The target was a WGR domain-containing protein from Aliarcobacter lanthieri.

Target sequence: MTVVLKKSVNKNERYYNISILANLFGDYIVERIFGNTRYSSPTGHLKSIFTNKKEAYSYLEKILSSKIKKGYKIFSSSIDTNYEHKRNI

Starting nanobody, numbered sequentially along the chain: QVQLQESGGGLVQAGGSLRLSCAASRSDLRIILTNWYRQPPGMQRELVATILRSGVTNYADSVKGRFTISRDRARNTVYLQMNSLKPEDTGVYYCNAIAVDDDEDGPREYWGQGTQVTVSS

The predicted pose of the binder on its target:
Amino acid sequence: MTVVLKKSVNKNERYYNISILANLFGDYIVERIFGNTRYSSPTGHLKSIFTNKKEAYSYLEKILSSKIKKGYKIFSSSIDTNYEHKRNI
Amino acid sequence: QVQLQESGGGLVQAGGSLRLSCAASRSDLRIILTNWYRQPPGMQRELVATILRSGVTNYADSVKGRFTISRDRARNTVYLQMNSLKPEDTGVYYCNAIAVDDDEDGPREYWGQGTQVTVSS
């Protein structure tokens, strides 16, 4: 599952990508990648690991709510076929 | 299997109002977010509005201040109230949800069949 958020401030656009993946051990990884679309590299890349599915999704929902309250807008939401495409590019 | 059923579309004059409904067939799912998309004639589908499980809402700039997304948890239904409609709002409106089931490893994405909205001048 991936949600892409964007926020425009004057001539600058910021992105905030939040995703959740299950690993081979049954853990849930919430990944956050954010920055300014002007630059090729992100400003930050954070991972949070959960052993409880409900906690992981609750954390994702909390972050989404917080970012929208800070003026981000949802640009897209999807389930994670995009992760495999990114890896293959 | 979850089914999303849209209703409330139709023909309306510019400046008029419509209320779209999106009813989910299951109440036991953890719906993370619900979207309304629209597809104008000959164009790609575009995101119109989102409501999170928390109740926080998000809108496309083109509809902000005119459209309101809301949820009735008891009826398992999400609404899109569309006011001050313009000819540019014409299109097929789709309900979309991303949900988690306790018995499933990953999230699932669900789509409704769409409801036609036509705004005449």
């Amino acid at each position: 599952m991936t949600v892409v958020l964007k926020k425009s401030v004057n001539k600058n656009e910021r992105y905030y990508n939040i995703s959740i993946l299950a690993n081979l051990f049954g853990d849930y990884i919430v990944e956050r990648i954010f920055g300014n679309t002007r630059y090729s590299s992100p400003t930050g890349h954070l991972k949070s690991i959960f052993t409880n599915k409900k906690e992981a999704y609750s954390y994702l929902e909390k972050i989404l709510s917080s970012k929208i309250k800070k003026g981000y807008k949802i640009f897209s939401s999807s389930i994670d076929t995009n992760y495999e495409h990114k890896r293959n590019i | 299997q979850v089914q999303l059923q849209e209703s409330g579309g139709g023909l309306v004059q510019a400046g008029g109002s419509l209320r779209l409904s999106c009813a989910a067939s299951r109440s036991d799912l953890r719906i993370i977010l619900t979207n309304w998309y629209r597809q104008p004639p000959g164009m790609q589908r575009e995101l119109v509005a989102t409501i999170l499980r928390s109740g926080v809402t998000n809108y496309a700039d083109s509809v902000k201040g005119r459209f309101t997304i809301s949820r009735d948890r008891a009826r398992n239904t999400v609404y899109l109230q569309m006011n001050s409609l313009k000819p540019e709002d014409t299109g097929v409106y789709y309900c979309n949800a991303i949900a988690v089931d306790d018995d499933e490893d990953g999230p699932r994405e669900y789509w409704g069949q769409g409801t036609q909205v036509t705004v005449s001048s």

All structures and changes in binding described here were predictions, not measurements.

## Round 1: Thr50

Changing the binder's threonine 50 to alanine gave predicted binding inferior to that of the starting sequence. Thr50, in CDR2, had rested against target Ile74, which alanine scarcely reached. The shorter side chain probably left this hydrophobic surface less well covered, and threonine was kept.

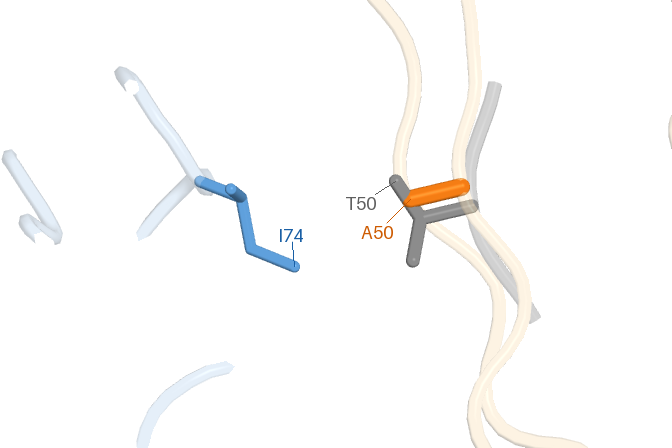
Threonine 50 to alanine beside target Ile74, with the old side chain gray, the new one orange and target residues blue. Here and below, any dashes link polar atoms that lie close in one sampled model; the text counts only contacts that most of the models share.

## Round 2: Ile98

The isoleucine 98 to phenylalanine variant was expected to bind more strongly, and it became the parent sequence, the basis for further substitutions. In CDR3, Ile98 had lain against target Met1, Ser77 and Ser78. Phenylalanine kept these contacts and extended to Ile79, suggesting that a broad ring covered the patch better than a branched chain.

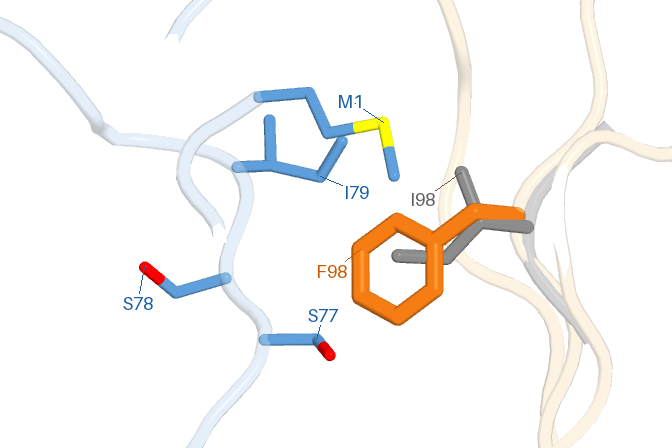
Isoleucine 98 to phenylalanine with target Met1, Ser77, Ser78 and Ile79.

## Round 3: Arg30, Val100, Asp102

For arginine 30 to glutamate, valine 100 to leucine and aspartate 102 to asparagine, the prediction was a large loss. In CDR1, Arg30 had leaned on target Tyr57, hydrogen-bonded to target Ser58 and formed a salt bridge with Glu61. Glutamate did none of this, and its charge was ill suited to an acidic partner. Both CDR3 replacements also loosened contact with target Lys53, so the cause could not be isolated.

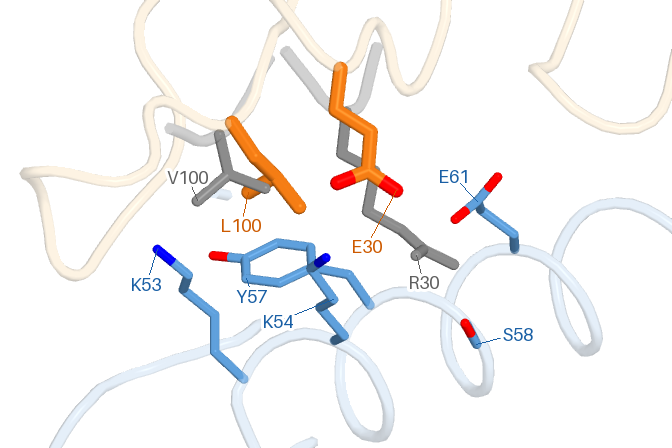
Arginine 30 to glutamate and valine 100 to leucine near target Lys53, Tyr57, Ser58 and Glu61.

## Round 4: Val56, Asp102

With valine 56 to threonine and aspartate 102 to proline, predicted affinity rose, and both entered the parent sequence. Threonine, similar to valine in shape, preserved the packing on target Ser65 and Ile68 and added a hydrogen bond to Ser65, while binder Ser54 lost its own. Proline retained the backbone hydrogen bond to target Lys53 and may have stiffened CDR3. Either could have supplied the gain.

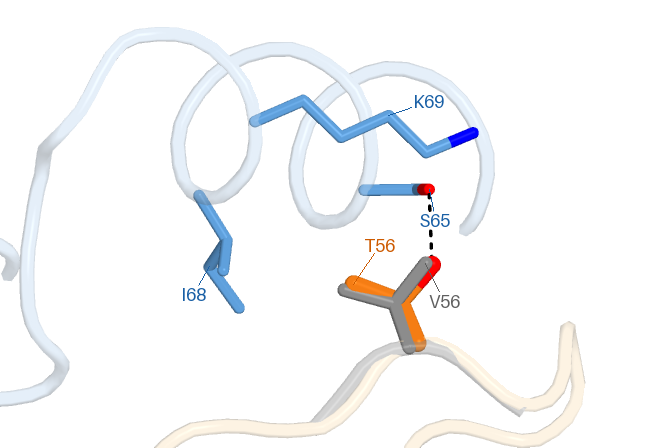
Valine 56 to threonine with target Ser65, Ile68 and Lys69.

## Round 5: Asn58, Tyr59

Asparagine 58 to tyrosine with tyrosine 59 to aspartate was computed to be unfavorable for binding. Asn58 had touched target Ile68 and Lys73 and hydrogen-bonded to the backbone of Ile74. Tyrosine lay against Lys73 and Ile74 but gave up that bond, a plausible cost. Binder position 59 lost only a marginal contact with Lys73.

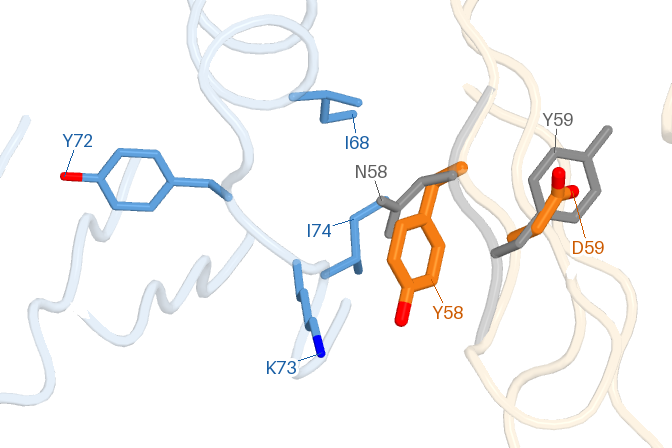
Asparagine 58 to tyrosine and tyrosine 59 to aspartate near target Ile68, Lys73 and Ile74.

## Round 6: Phe98

The phenylalanine 98 to isoleucine variant engaged the target far less strongly in the model than the parent sequence did. Isoleucine still reached target Met1 and Ser77 through Ile79, so its partners alone did not explain the drop. However, binder Arg30 left target Tyr57 and binder Ile32 left target Leu60, suggesting that the ring helped seat CDR1.

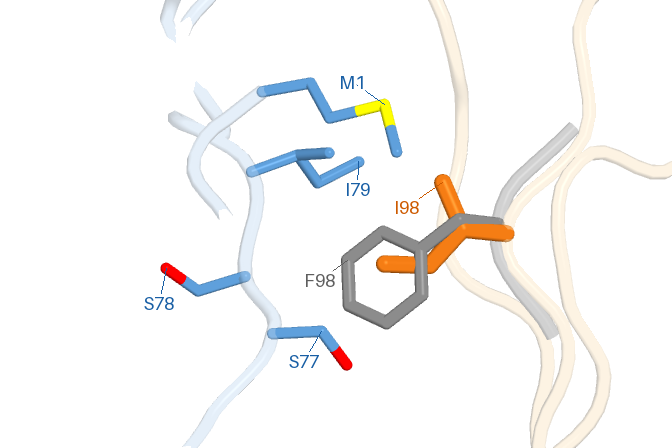
Phenylalanine 98 to isoleucine with target Met1, Ser77, Ser78 and Ile79.

## Round 7: Leu52, Tyr59, Pro107

Against the parent sequence, leucine 52 to tryptophan, tyrosine 59 to serine and proline 107 to glutamate gave far inferior predicted binding. No reliable binding arrangement emerged. Leu52 had fitted against target Leu64, Ser65 and Ile68, where tryptophan may have been too bulky. Glutamate also put a charge where Pro107 had covered target Met1 and Tyr57.

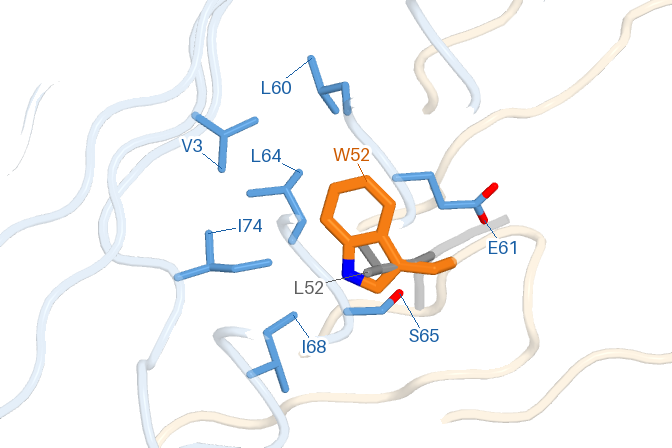
Leucine 52 to tryptophan near target Leu64, Ser65 and Ile68.

## Round 8: Val100, Asp105

Valine 100 to arginine with aspartate 105 to valine was expected to weaken binding greatly. Arginine kept Val100's contact with target Tyr57 but brought positive charge against target Lys53. Val105 still touched target Tyr28, yet lacked aspartate's hydrogen bond to it, its contact with Ala22 and its backbone bond to Tyr57. Both substitutions were plausible causes.

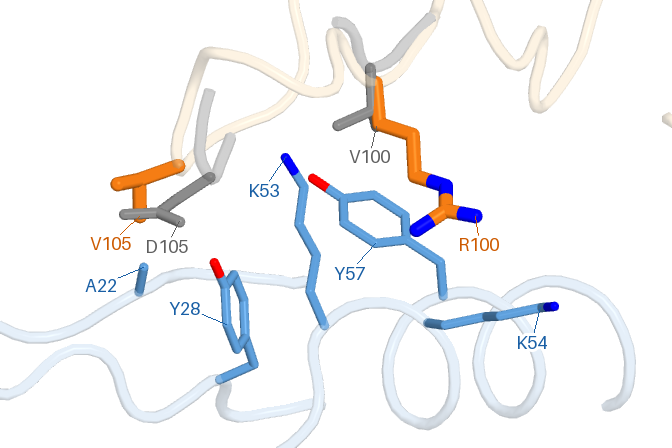
Aspartate 105 to valine and valine 100 to arginine near target Ala22, Tyr28, Lys53 and Tyr57.

## Round 9: Leu52

The prediction for leucine 52 to isoleucine was essentially no change, and leucine stayed. Isoleucine held on to target Leu64 and Ile68 while trading Ser65 for Glu61. This helical surface apparently accepted either branching of a medium-sized aliphatic side chain.

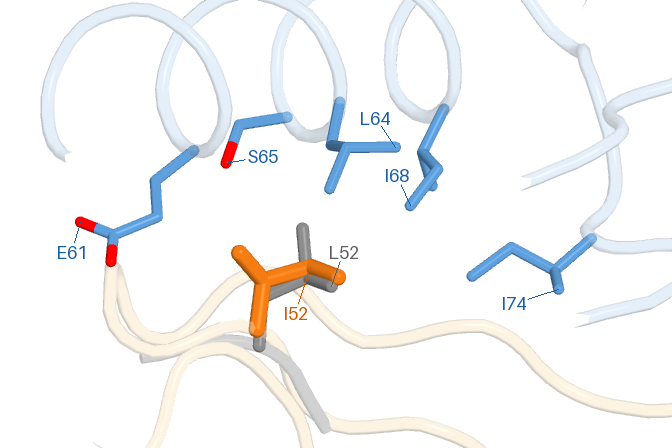
Leucine 52 to isoleucine with target Glu61, Leu64, Ser65 and Ile68.

## Round 10: Arg53, Glu109

With arginine 53 to asparagine and glutamate 109 to asparagine, predicted affinity fell sharply, and the binder could not be placed with confidence. Arg53 had lain against target Glu61, whereas Glu109 had only grazed target Ser77 and Ile79. Losing the long, positive side chain beside an acid was the likelier cause, though unproven.

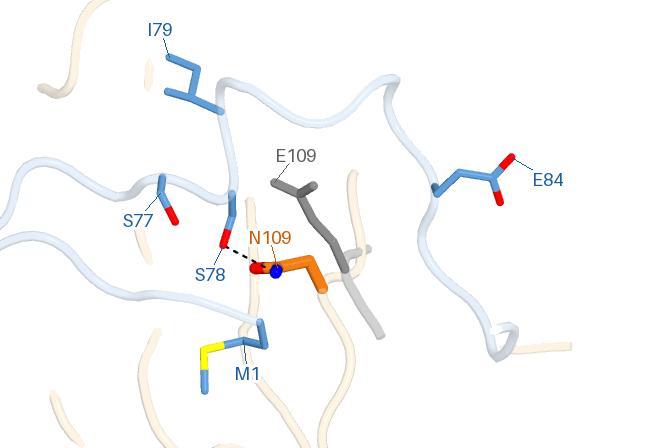
Glutamate 109 to asparagine near target Ser77, Ser78 and Ile79.

## Round 11: Arg53, Asp105

Arginine 53 to leucine with aspartate 105 to glycine was predicted to be highly unfavorable. Leucine hardly met target Glu61, and binder Arg30 lost its salt bridge there. Glycine surrendered the hydrogen bonds to target Tyr28 and Tyr57 and may have slackened the loop. New bonds from binder Ser54 to Glu61 evidently did not compensate.

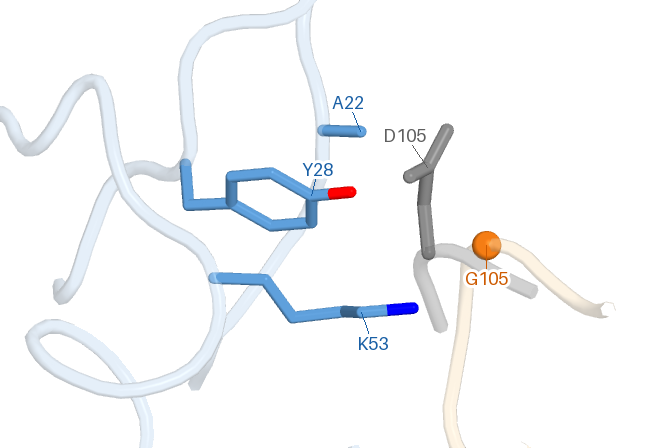
Aspartate 105 to glycine near target Ala22, Tyr28 and Lys53.

## Round 12: Ile32, Leu33, Thr57

The variant with isoleucine 32 to lysine, leucine 33 to serine and threonine 57 to serine was modelled as engaging the target far less strongly. Its position on the target was uncertain. Ile32 had covered target Met1, Tyr57 and Leu60, and Leu33 had shared Met1, so charged and polar replacements probably spoiled a hydrophobic cluster. Binder Thr57 had been peripheral.

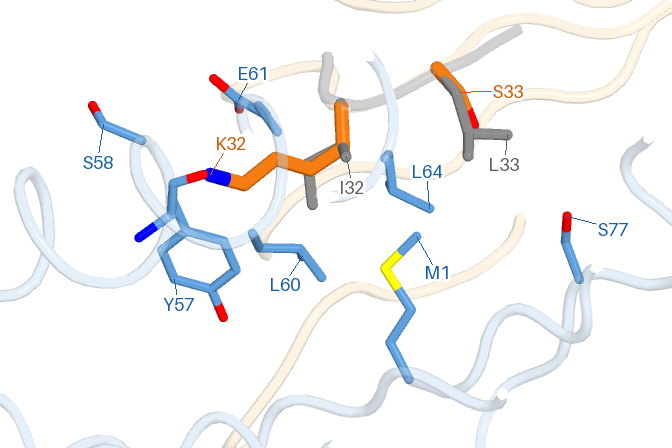
Isoleucine 32 to lysine and leucine 33 to serine, laid onto the earlier design's pose, near target Met1, Tyr57 and Leu60.

## Round 13: Phe98, Asp101, Pro107

Phenylalanine 98 to isoleucine, aspartate 101 to glutamate and proline 107 to leucine together proved far inferior to the parent sequence in predicted binding. The binder shifted. Ile98 left target Ser77 through Ile79 for Met1 and Val3, Glu101 lost the backbone bond to target Lys53, and Leu107 exchanged target Tyr57 for Ile20. Removing the ring had already been costly alone, so the other substitutions could not be judged.

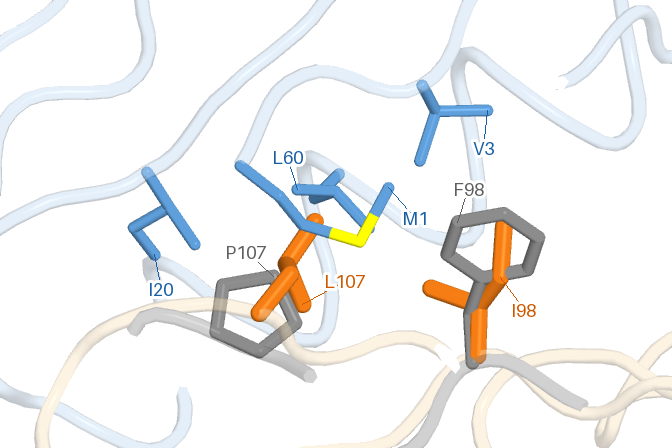
Proline 107 to leucine and phenylalanine 98 to isoleucine, with the old binder laid onto the new pose, near target Met1, Val3 and Ile20.

## Round 14: Ile32, Arg53, Glu104

Much weaker binding was expected from isoleucine 32 to glutamine, arginine 53 to lysine and glutamate 104 to tryptophan. Gln32 kept target Tyr57 but lost Met1 and Leu60. The binder's new Lys53 met target Glu61 through a backbone bond, while Trp104 abandoned target Lys53 for His85 and Lys86. Binder Arg30 also lost its partners, so the damage appeared widespread.

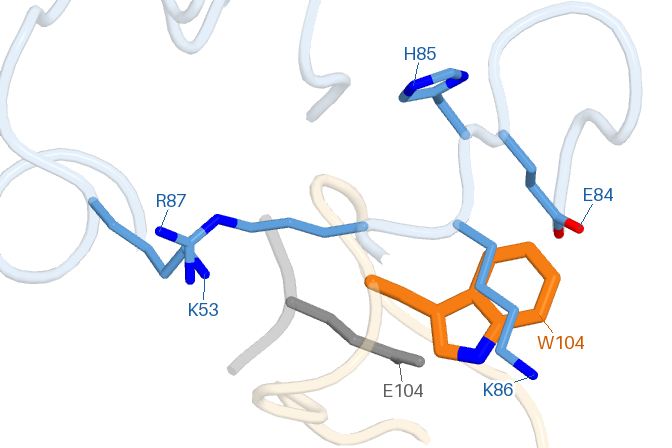
Glutamate 104 to tryptophan with target Lys53, His85 and Lys86.

## Round 15: Arg53, Asp103

For arginine 53 to valine with aspartate 103 to glutamate, the computed verdict was a large loss. Valine still touched target Glu61, and position 103 gave up only a faint contact with target Lys53. These modest local changes explained little, but binder Arg30 again let go of target Tyr57, Ser58 and Glu61, hinting that Arg53 supported it.

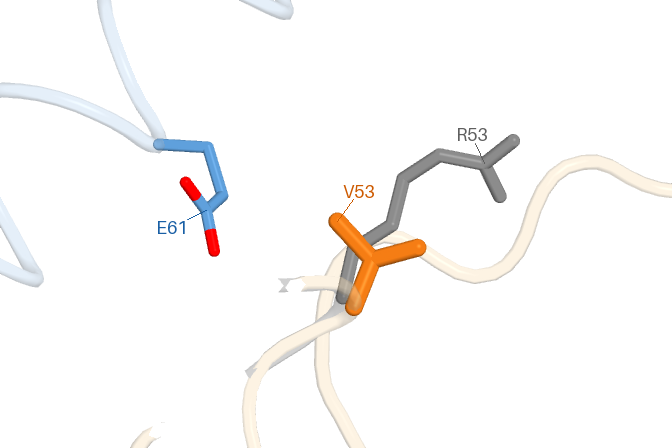
Arginine 53 to valine beside target Glu61.

## Round 16: Leu33, Ser54, Arg108

With leucine 33 to valine, serine 54 to leucine and arginine 108 to glutamine, predicted affinity fell steeply, leaving no dependable model of the complex. Only Leu33 had made a firm contact, with target Met1. Valine may have been too short, or Leu54 may have crowded target Ser65.

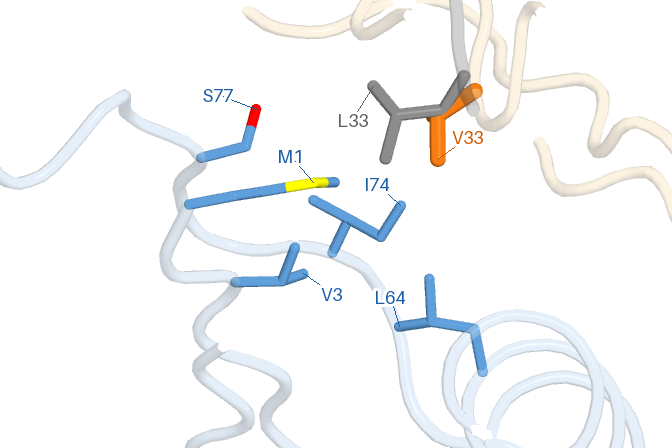
Leucine 33 to valine near target Met1, Val3 and Leu64.

## Round 17: Tyr59, Phe98, Pro102

Tyrosine 59 to glycine, phenylalanine 98 to isoleucine and proline 102 to threonine were jointly unfavorable for predicted binding. Gly59 gained a backbone bond to target Lys73, while Thr102 lost one to target Lys53. Ile98 kept the ring's partners, but CDR1 again lost contacts with target Tyr57 and Leu60, echoing round 6.

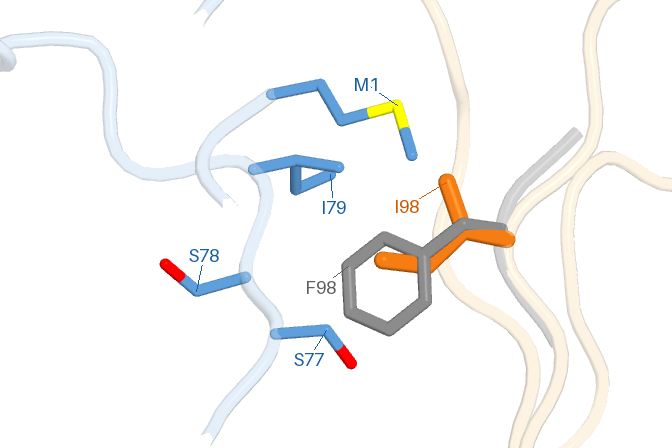
Phenylalanine 98 to isoleucine with target Met1, Ser77, Ser78 and Ile79.

## Round 18: Asn58, Asp105, Gly106

The variant with asparagine 58 to serine, aspartate 105 to proline and glycine 106 to leucine engaged the target more strongly in the model and became the parent sequence. Serine preserved the bond to target Ile74's backbone. Proline lost the hydrogen bond to target Tyr28 but kept packing on it and retained the backbone bond to Tyr57, so aspartate was dispensable here. Where glycine had offered almost nothing, leucine covered target Leu21 and Ala22, and binder Pro107 reached target Ile20. This added hydrophobic contact was a plausible source of the gain, though it was never tested alone.

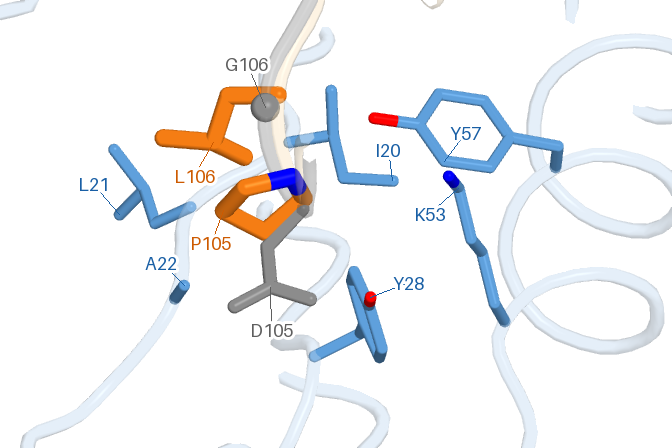
Aspartate 105 to proline and glycine 106 to leucine with target Ile20, Leu21, Ala22, Tyr28 and Tyr57.

## Round 19: Thr57, Phe98, Pro102

Set against the parent sequence, threonine 57 to isoleucine, phenylalanine 98 to tyrosine and proline 102 to glutamate gave about the same predicted binding and were not adopted. Tyrosine kept the ring's contacts and added hydrogen bonds to the backbone of target Ser77 and Ser78, possibly offset by the cost of burying a hydroxyl. Glu102 maintained the backbone bond to target Lys53, and binder position 57 stayed peripheral.

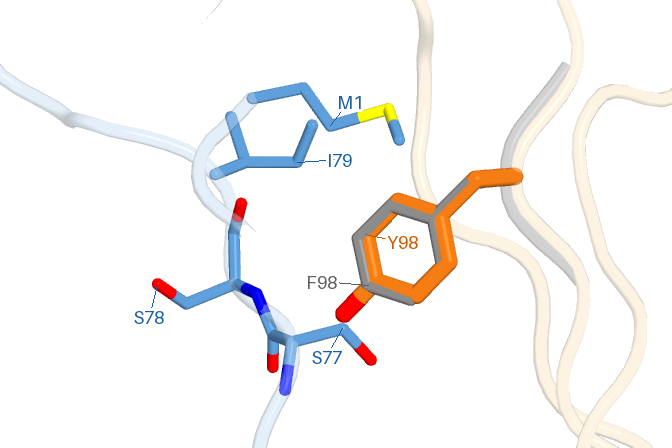
Phenylalanine 98 to tyrosine with target Met1, Ser77, Ser78 and Ile79.

## What the predictions favored

The best design came from round 18 and carried Thr56, Ser58, Phe98, Pro102, Pro105 and Leu106. It was confidently modelled and predicted to bind far better than the starting nanobody.

Final sequence: QVQLQESGGGLVQAGGSLRLSCAASRSDLRIILTNWYRQPPGMQRELVATILRSGTTSYADSVKGRFTISRDRARNTVYLQMNSLKPEDTGVYYCNAFAVDPDEPLPREYWGQGTQVTVSS

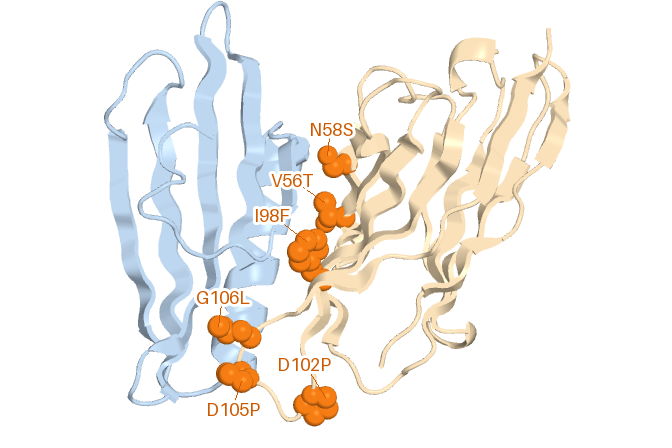
The final complex, with the target pale blue, the binder pale orange and side chains differing from the start as orange spheres.

The predictions favored hydrophobic cover around target Met1, supplied by an aromatic ring at binder position 98 together with Ile32, Leu33 and Pro107. They also favored Thr50 over alanine against target Ile74, and leucine or isoleucine at binder position 52 against target Leu64 and Ile68. The best design extended this cover to target Leu21 and Ala22 through Leu106.

Polar preferences rested on combined substitutions and were less certain. They pointed to arginines at binder positions 30 and 53 near target Glu61, threonine at 56 for target Ser65, and a small hydrogen-bonding residue at 58 for the backbone of target Ile74. CDR3 did best when its backbone stayed bonded to target Lys53 and Tyr57, which prolines at 102 and 105 allowed.

The changes to avoid, by these predictions, were removing the ring at 98 and shortening Thr50 to alanine. More tentatively, they included replacing either arginine, putting polar residues at 32 and 33, and introducing bulky rings at 52 or 58.